# Reshaping a nanobody against a Klebsiella glycosyltransferase

The target was a Klebsiella glycosyltransferase family 2 protein, possibly just one domain of it: MCKVSVIVPVYNVEKYLPECIDSLLKQTFEDVEFIFVNDGSTDLSSNILEKYKELDQRIIIINKTNGGVVTTRPIGLKSATGQYIMFLDSDDTLPPNAIETMYSLANSNNCERLC

The starting binder was this nanobody, numbered sequentially rather than by an antibody scheme: QVQLQESGGGLVQAGGSLRLSCAASGITGRITAMAWYRQTPGKQRERIAIIYIADITFYVDSVKGRFTISRDDAKNTMYLQMNSLIPEDTAVYYCNLDAREGRRGGAFWGRGTQVTVSS

The site had a hydrophobic patch, formed by target Pro18, Leu44 and Ile48, beneath the binder's CDR2. Around it lay target Glu14, Lys15 and Tyr16 in a loop, Glu19, Asp22, Lys51 and Tyr52 on helices, and Asp91 and Asp92 in another loop. All structures and binding effects here were computed, not measured.

## R30Y+Y52R+T57I

This variant scored far below the starting design, with no reliable pose to interpret. Binder Arg30 had rested on target Glu19, and Thr57 had only grazed the target. Binder Tyr52 had covered the hydrophobic patch, plausibly a poor home for arginine's charge.

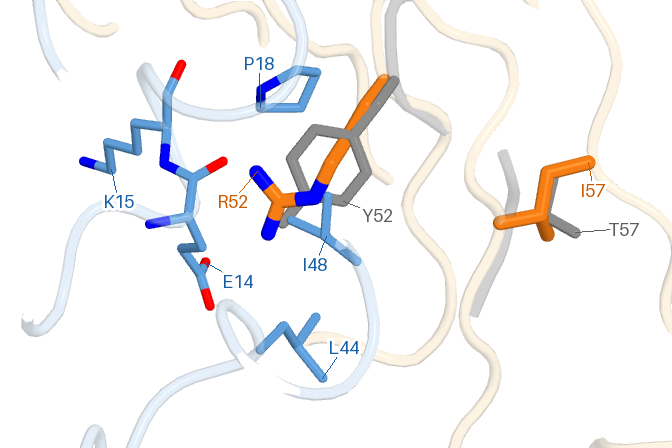
Y52R and T57I overlaid on the earlier pose near target Glu14, Pro18, Leu44 and Ile48, with old side chains gray, new ones orange and target residues blue. Each close-up shows one of several predicted models, with close polar atoms joined by dashes; the text goes by what most predictions agree on, which may be fewer bonds.

## Y52N+D98E+R103Y

The modelled interface deteriorated sharply, and placement became uncertain. Besides removing the binder's ring at 52, the mutations altered both CDR3 residues that had paired Asp98 with target Lys15 and Arg103 with target Asp91 and Asp92.

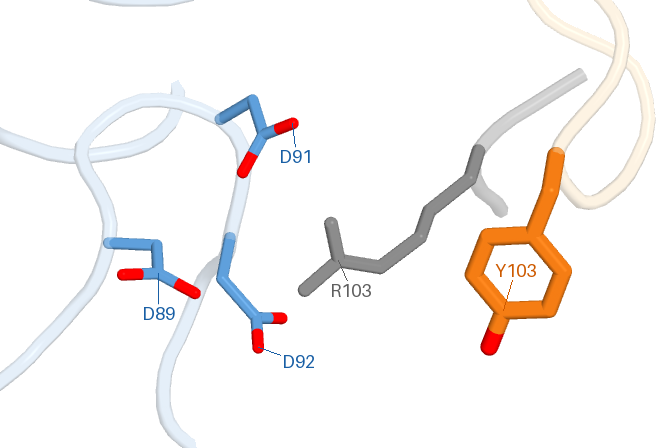
R103Y overlaid on the earlier pose near target Asp89, Asp91 and Asp92.

## Y52F+F58I+R100L

These mutations were predicted to be harmful. Binder Phe52 kept tyrosine's packing without its hydrogen bond to target Glu14, but Ile58 no longer reached target Ile48 or Lys51. Binder Leu100 still touched target Tyr16, while giving up arginine's salt bridge to Glu19 and hydrogen bond to the Asp91 backbone.

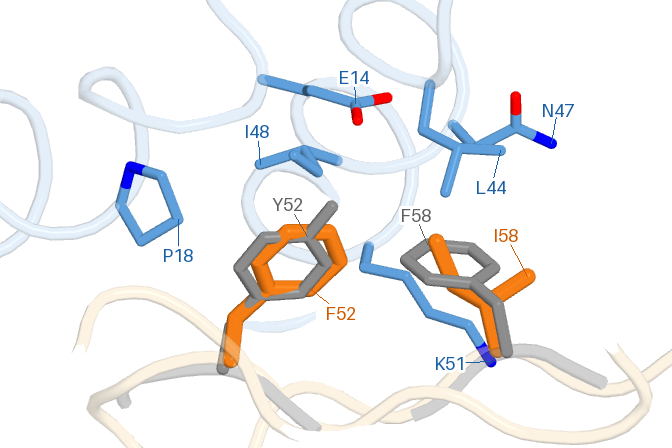
Y52F and F58I beside target Glu14, Pro18, Leu44, Asn47, Ile48 and Lys51.

## I50P+Y52A+R103K

The result scored far below the start and had no dependable pose. Binder Lys103 preserved the charge, but Ala52 probably left the patch uncovered, and proline at the peripheral position 50 may have strained the backbone.

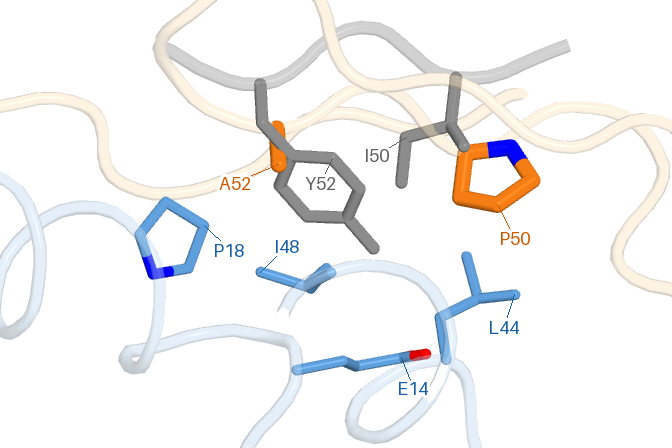
Y52A and I50P near target Glu14, Pro18, Leu44 and Ile48.

## Y52F+I56M+T57S

The modelled interface improved, making this the best design so far. Binder Phe52 retained its packing, so the hydroxyl appeared dispensable. Flexible Met56 added target Ile48 to isoleucine's contacts with target Lys51 and Tyr52, perhaps filling the patch more fully. Binder Ser57, like threonine, only brushed Lys51.

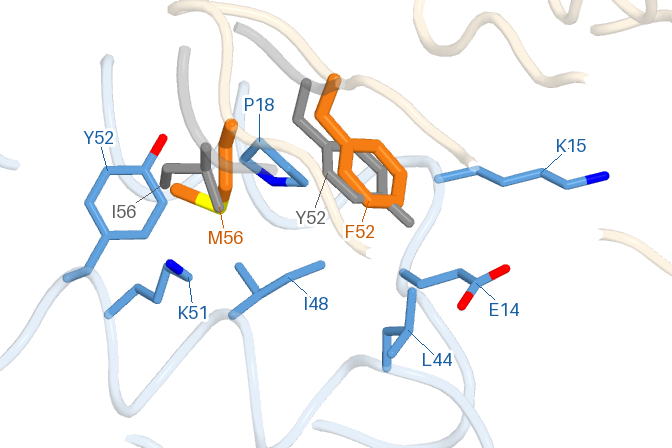
Y52F and I56M with target Glu14, Pro18, Leu44, Ile48, Lys51 and Tyr52.

## R30F+I53D+R103Y

This combination was predicted to be very harmful. Binder Phe30 lost the salt bridge to target Glu19, and Tyr103 lost those to Asp91 and Asp92. Binder Asp53 traded packing on Pro18 and Glu19 for a negative charge beside target Asp22. All three plausibly worked against this acidic surface.

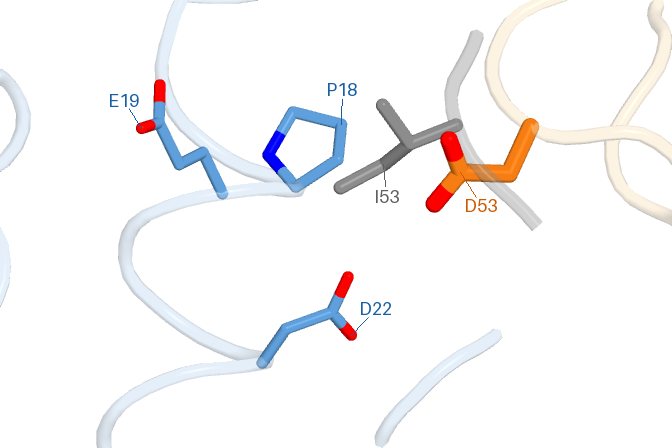
I53D near target Pro18, Glu19 and Asp22.

## T32L+A33F+G105S

The variant scored above the best design so far and replaced it. Three small binder residues had made little or no contact. Now, in CDR1, Leu32 packed against target Tyr16 and Phe33 against Lys15, while Ser105 in CDR3 hydrogen-bonded to Tyr16. Engaging this loop probably outweighed the packing lost at binder Ile53 and Asp98.

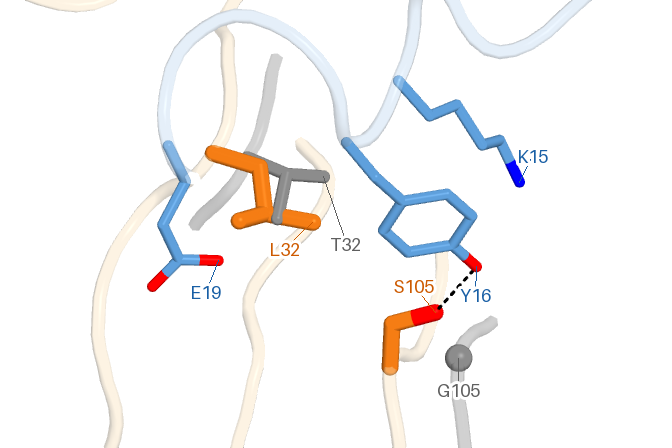
T32L and G105S around target Lys15, Tyr16 and Glu19.

## A54R+D98L

Together these were predicted to be helpful, and both were carried forward. Where binder Ala54 had made no lasting contact, arginine formed a salt bridge with target Asp22 and lay against target Tyr52. Binder Leu98 exchanged the salt bridge to Lys15 for packing on Lys15 and Tyr16; lysine's long carbon chain can serve as a hydrophobic surface.

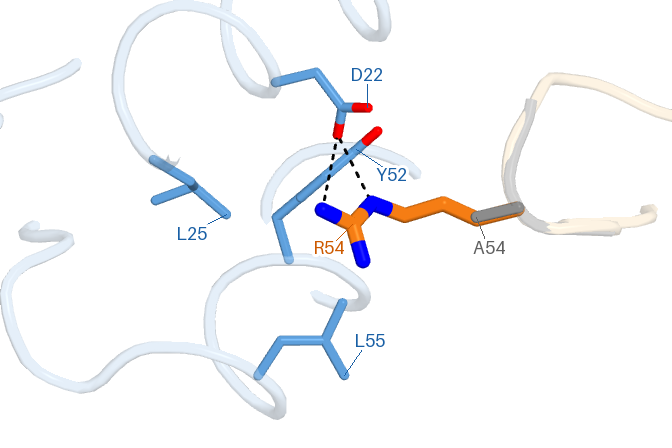
A54R among target Asp22, Leu25, Tyr52 and Leu55.

## R30Q+F52T+L98K

The model deteriorated badly and gave no trustworthy pose. Binder Gln30 lacked the charge that had paired with target Glu19, Thr52 was probably too small for the patch, and Lys98 may have repelled target Lys15.

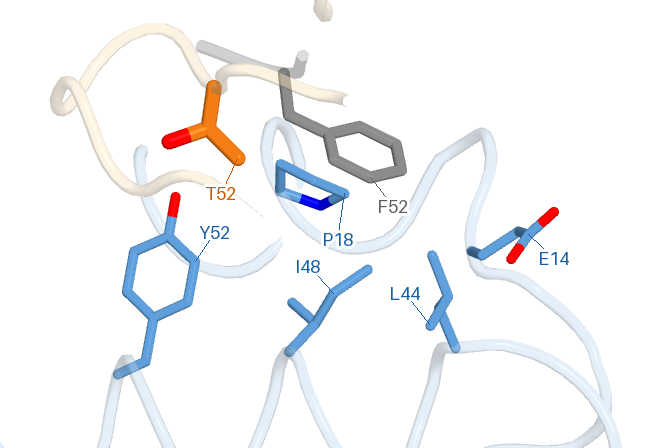
F52T near target Glu14, Pro18, Leu44, Ile48 and Tyr52.

## R30S+F58Y+L98A

This set scored below the best design so far. Binder Ser30 reduced the salt bridge with target Glu19 to a hydrogen bond, and Ala98 lost Lys15 and Tyr16. Although only a hydroxyl larger than phenylalanine, binder Tyr58 kept target Leu44 and Asn47 but let go of Ile48 and Lys51.

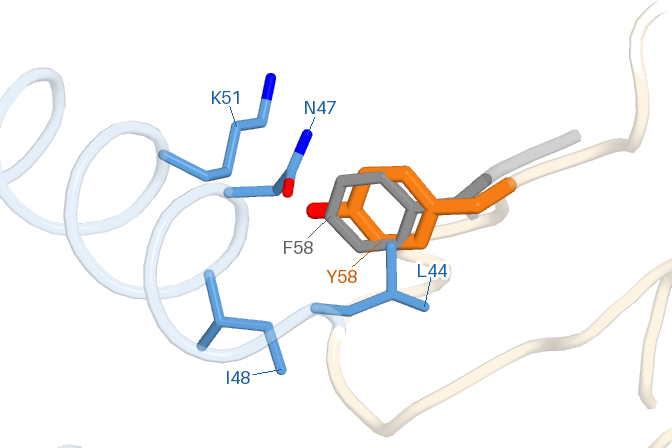
F58Y beside target Leu44, Asn47, Ile48 and Lys51.

## F33Y+F52L

A large deterioration in the modelled interface followed. Binder Tyr33 packed on target Lys15 as before, whereas Leu52 held Pro18 and Ile48 but lost Glu14 and Leu44. That suggested position 52 needed a ring's breadth as well as hydrophobicity.

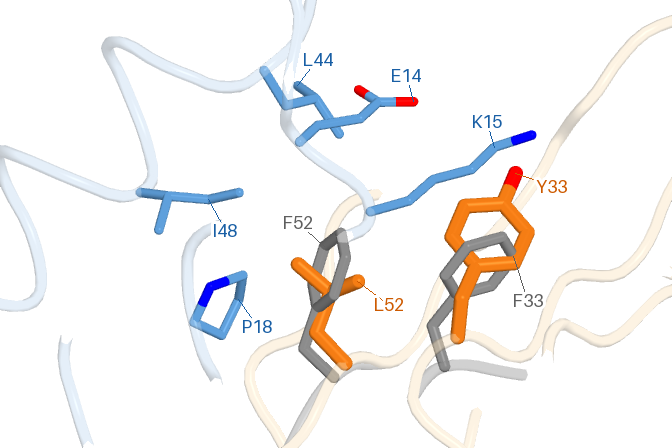
F52L and F33Y with target Glu14, Lys15, Pro18, Leu44 and Ile48.

## L32S+I53F

The pair was predicted to be strongly harmful. Binder Ser32 gave up target Tyr16, and the bulkier Phe53 kept Pro18 but touched Glu19 instead of Asp22. Binder Arg30 also lost its salt bridge and Leu98 its hold on Tyr16, so the disturbance seemed to spread.

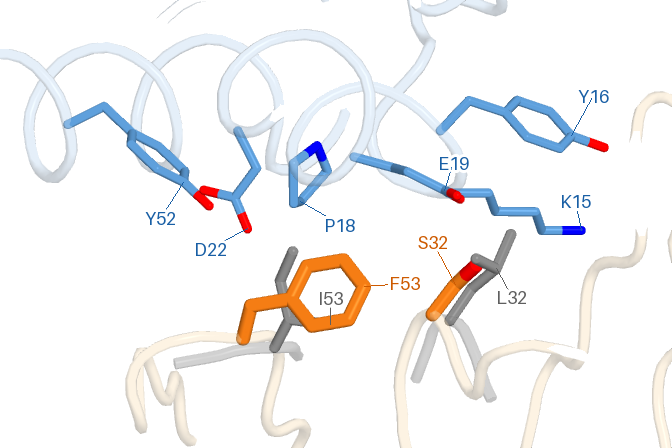
I53F and L32S near target Lys15, Tyr16, Pro18, Glu19 and Asp22.

## R30V+F52D+R54V

This variant scored far lower, and its pose changed. Binder Val30 made no stable contact, Asp52 met target Pro74, and Val54 only skimmed Val70 and Pro74. Losing two salt bridges and putting a charge in place of the central ring probably made the original site unattractive.

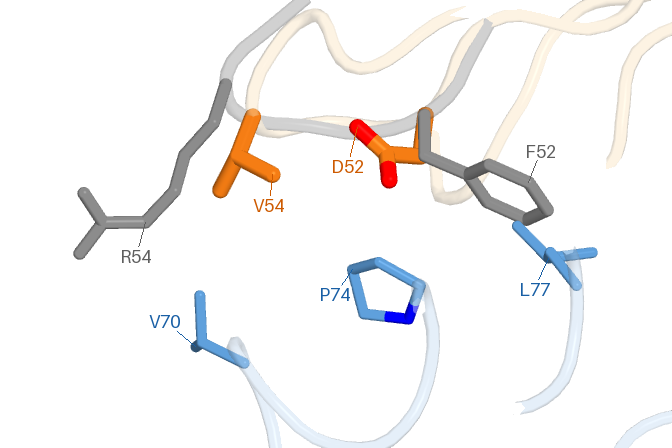
F52D and R54V near target Val70, Pro74 and Leu77, with the old binder overlaid on the new pose.

## F52L+I53P+F58Y

Here the modelled interface deteriorated greatly, and contacts thinned across CDR2. Binder Leu52 retained only target Ile48, Pro53 only Pro18, and Tyr58 again lost Ile48 and Lys51.

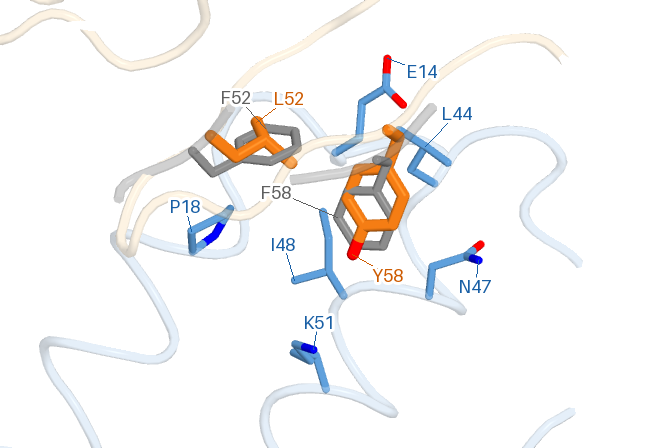
F58Y and F52L with target Glu14, Pro18, Leu44, Asn47, Ile48 and Lys51.

## F52W+S105R

These scored well below the best design so far, a large drop that their own contacts did not explain. Binder Trp52 covered the patch and hydrogen-bonded to the target Glu14 backbone. Arg105 swapped serine's hydrogen bond for packing on Tyr16 and bonds to Glu19 and the Asp91 backbone. The cost may have lain elsewhere: binder Leu32 left Tyr16, and Arg30 switched from Glu19 to Asp22, near the like-charged target Lys26.

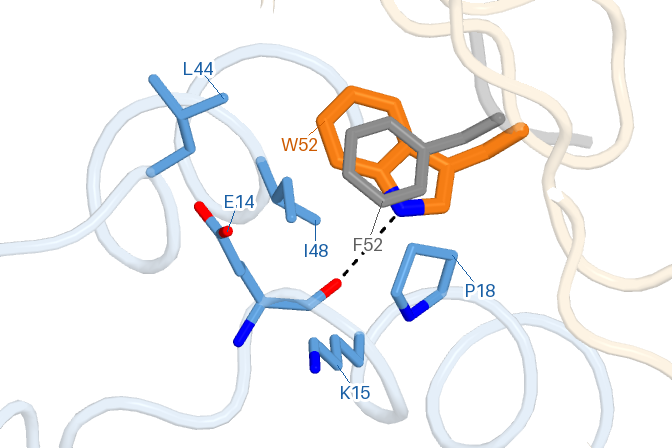
F52W beside target Glu14, Lys15, Pro18, Leu44 and Ile48.

## F52G+F58W

The prediction was of severe harm, with no convincing pose. Both binder phenylalanines had packed on target Leu44 and Ile48. Glycine removed one ring entirely, and enlarging the other apparently could not compensate.

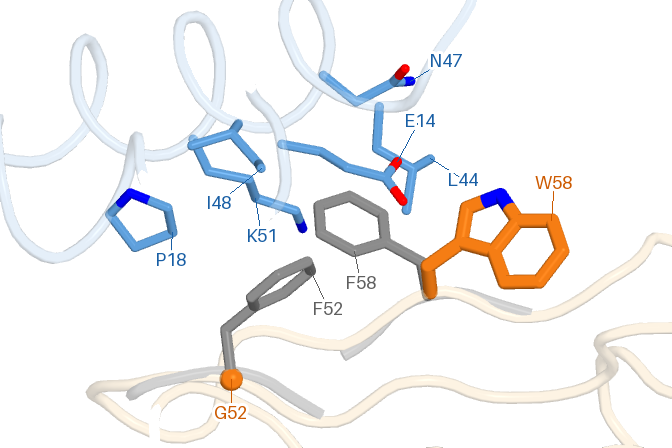
F58W and F52G overlaid on the earlier pose near target Pro18, Leu44, Asn47, Ile48 and Lys51.

## R30S+F33V+I53G

Again the variant scored far lower and could not be placed reliably. Each mutation shrank a binder side chain that had touched the target: Arg30 at Glu19, Phe33 at Lys15, and Ile53 at Pro18 and Asp22.

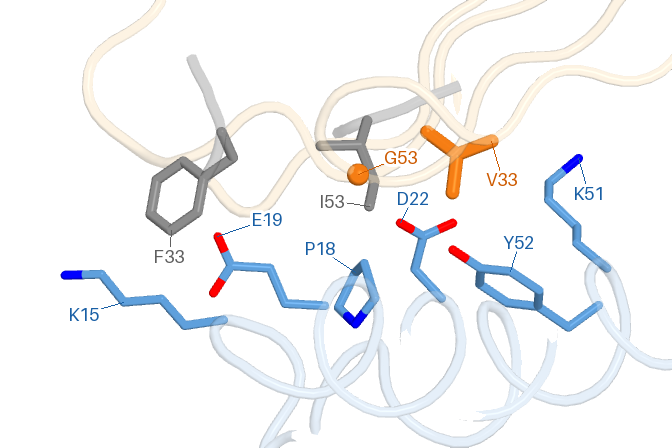
I53G and F33V near target Lys15, Pro18, Glu19 and Asp22.

## L32I+F33P+R54H

The modelled interface deteriorated, though contacts persisted at each position. Binder Ile32 touched target Glu19 instead of Tyr16, and Pro33 still met Lys15. Binder His54 hydrogen-bonded to target Asp22 but, being shorter and usually neutral, lacked arginine's salt bridge and its packing on target Tyr52.

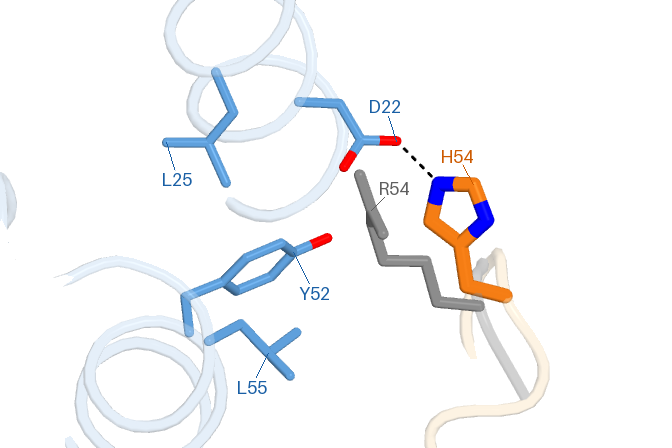
R54H among target Asp22, Leu25, Tyr52 and Leu55.

## M56Y+F58Y+S105K

These mutations were predicted to do considerable harm. Neither binder tyrosine reached target Ile48, and Tyr56 also lost Pro18. Binder Lys105 packed on target Tyr16 without serine's hydrogen bond, while nearby Arg100 lost its contacts with Tyr16 and the Asp91 backbone.

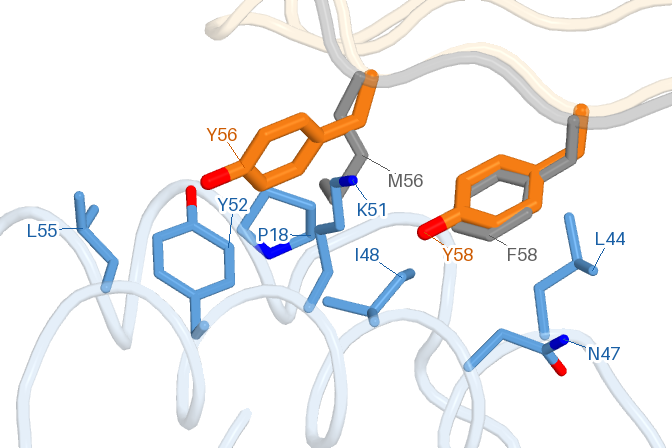
F58Y and M56Y with target Pro18, Leu44, Asn47, Ile48, Lys51 and Tyr52.

## The final design

The overall best carried T32L+A33F+Y52F+A54R+I56M+T57S+D98L+G105S. It scored far above the start, with a confidently predicted interface.

Its sequence was: QVQLQESGGGLVQAGGSLRLSCAASGITGRILFMAWYRQTPGKQRERIAIIFIRDMSFYVDSVKGRFTISRDDAKNTMYLQMNSLIPEDTAVYYCNLLAREGRRSGAFWGRGTQVTVSS

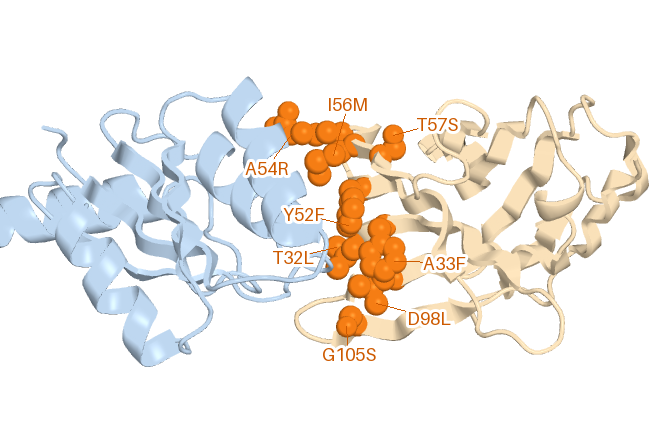
The final complex, with the target pale blue, the binder pale orange and mutated side chains as orange spheres.

## What this target wants

Mutations always came in groups, so each preference is an inference. The predictions favored a hydrophobic CDR2 core over target Pro18, Leu44 and Ile48, made of binder Phe52, Ile53, Met56 and Phe58. They also favored covering target Lys15 and Tyr16 with binder Leu32, Phe33 and Leu98, plus a small hydrogen-bonding Ser105.

Around the edge, the preferred partners for the target's acids were binder arginines: Arg47 for Glu14, Arg30 and Arg100 for Glu19, Arg54 for Asp22, and Arg103 for Asp92.

The predictions argued against removing those charges, placing an acid near target Asp22, or putting tyrosine at binder position 58 or a long basic residue at 105. Most consistently, they favored keeping a six-membered ring at binder position 52: every variant with something other than phenylalanine or tyrosine there scored far lower.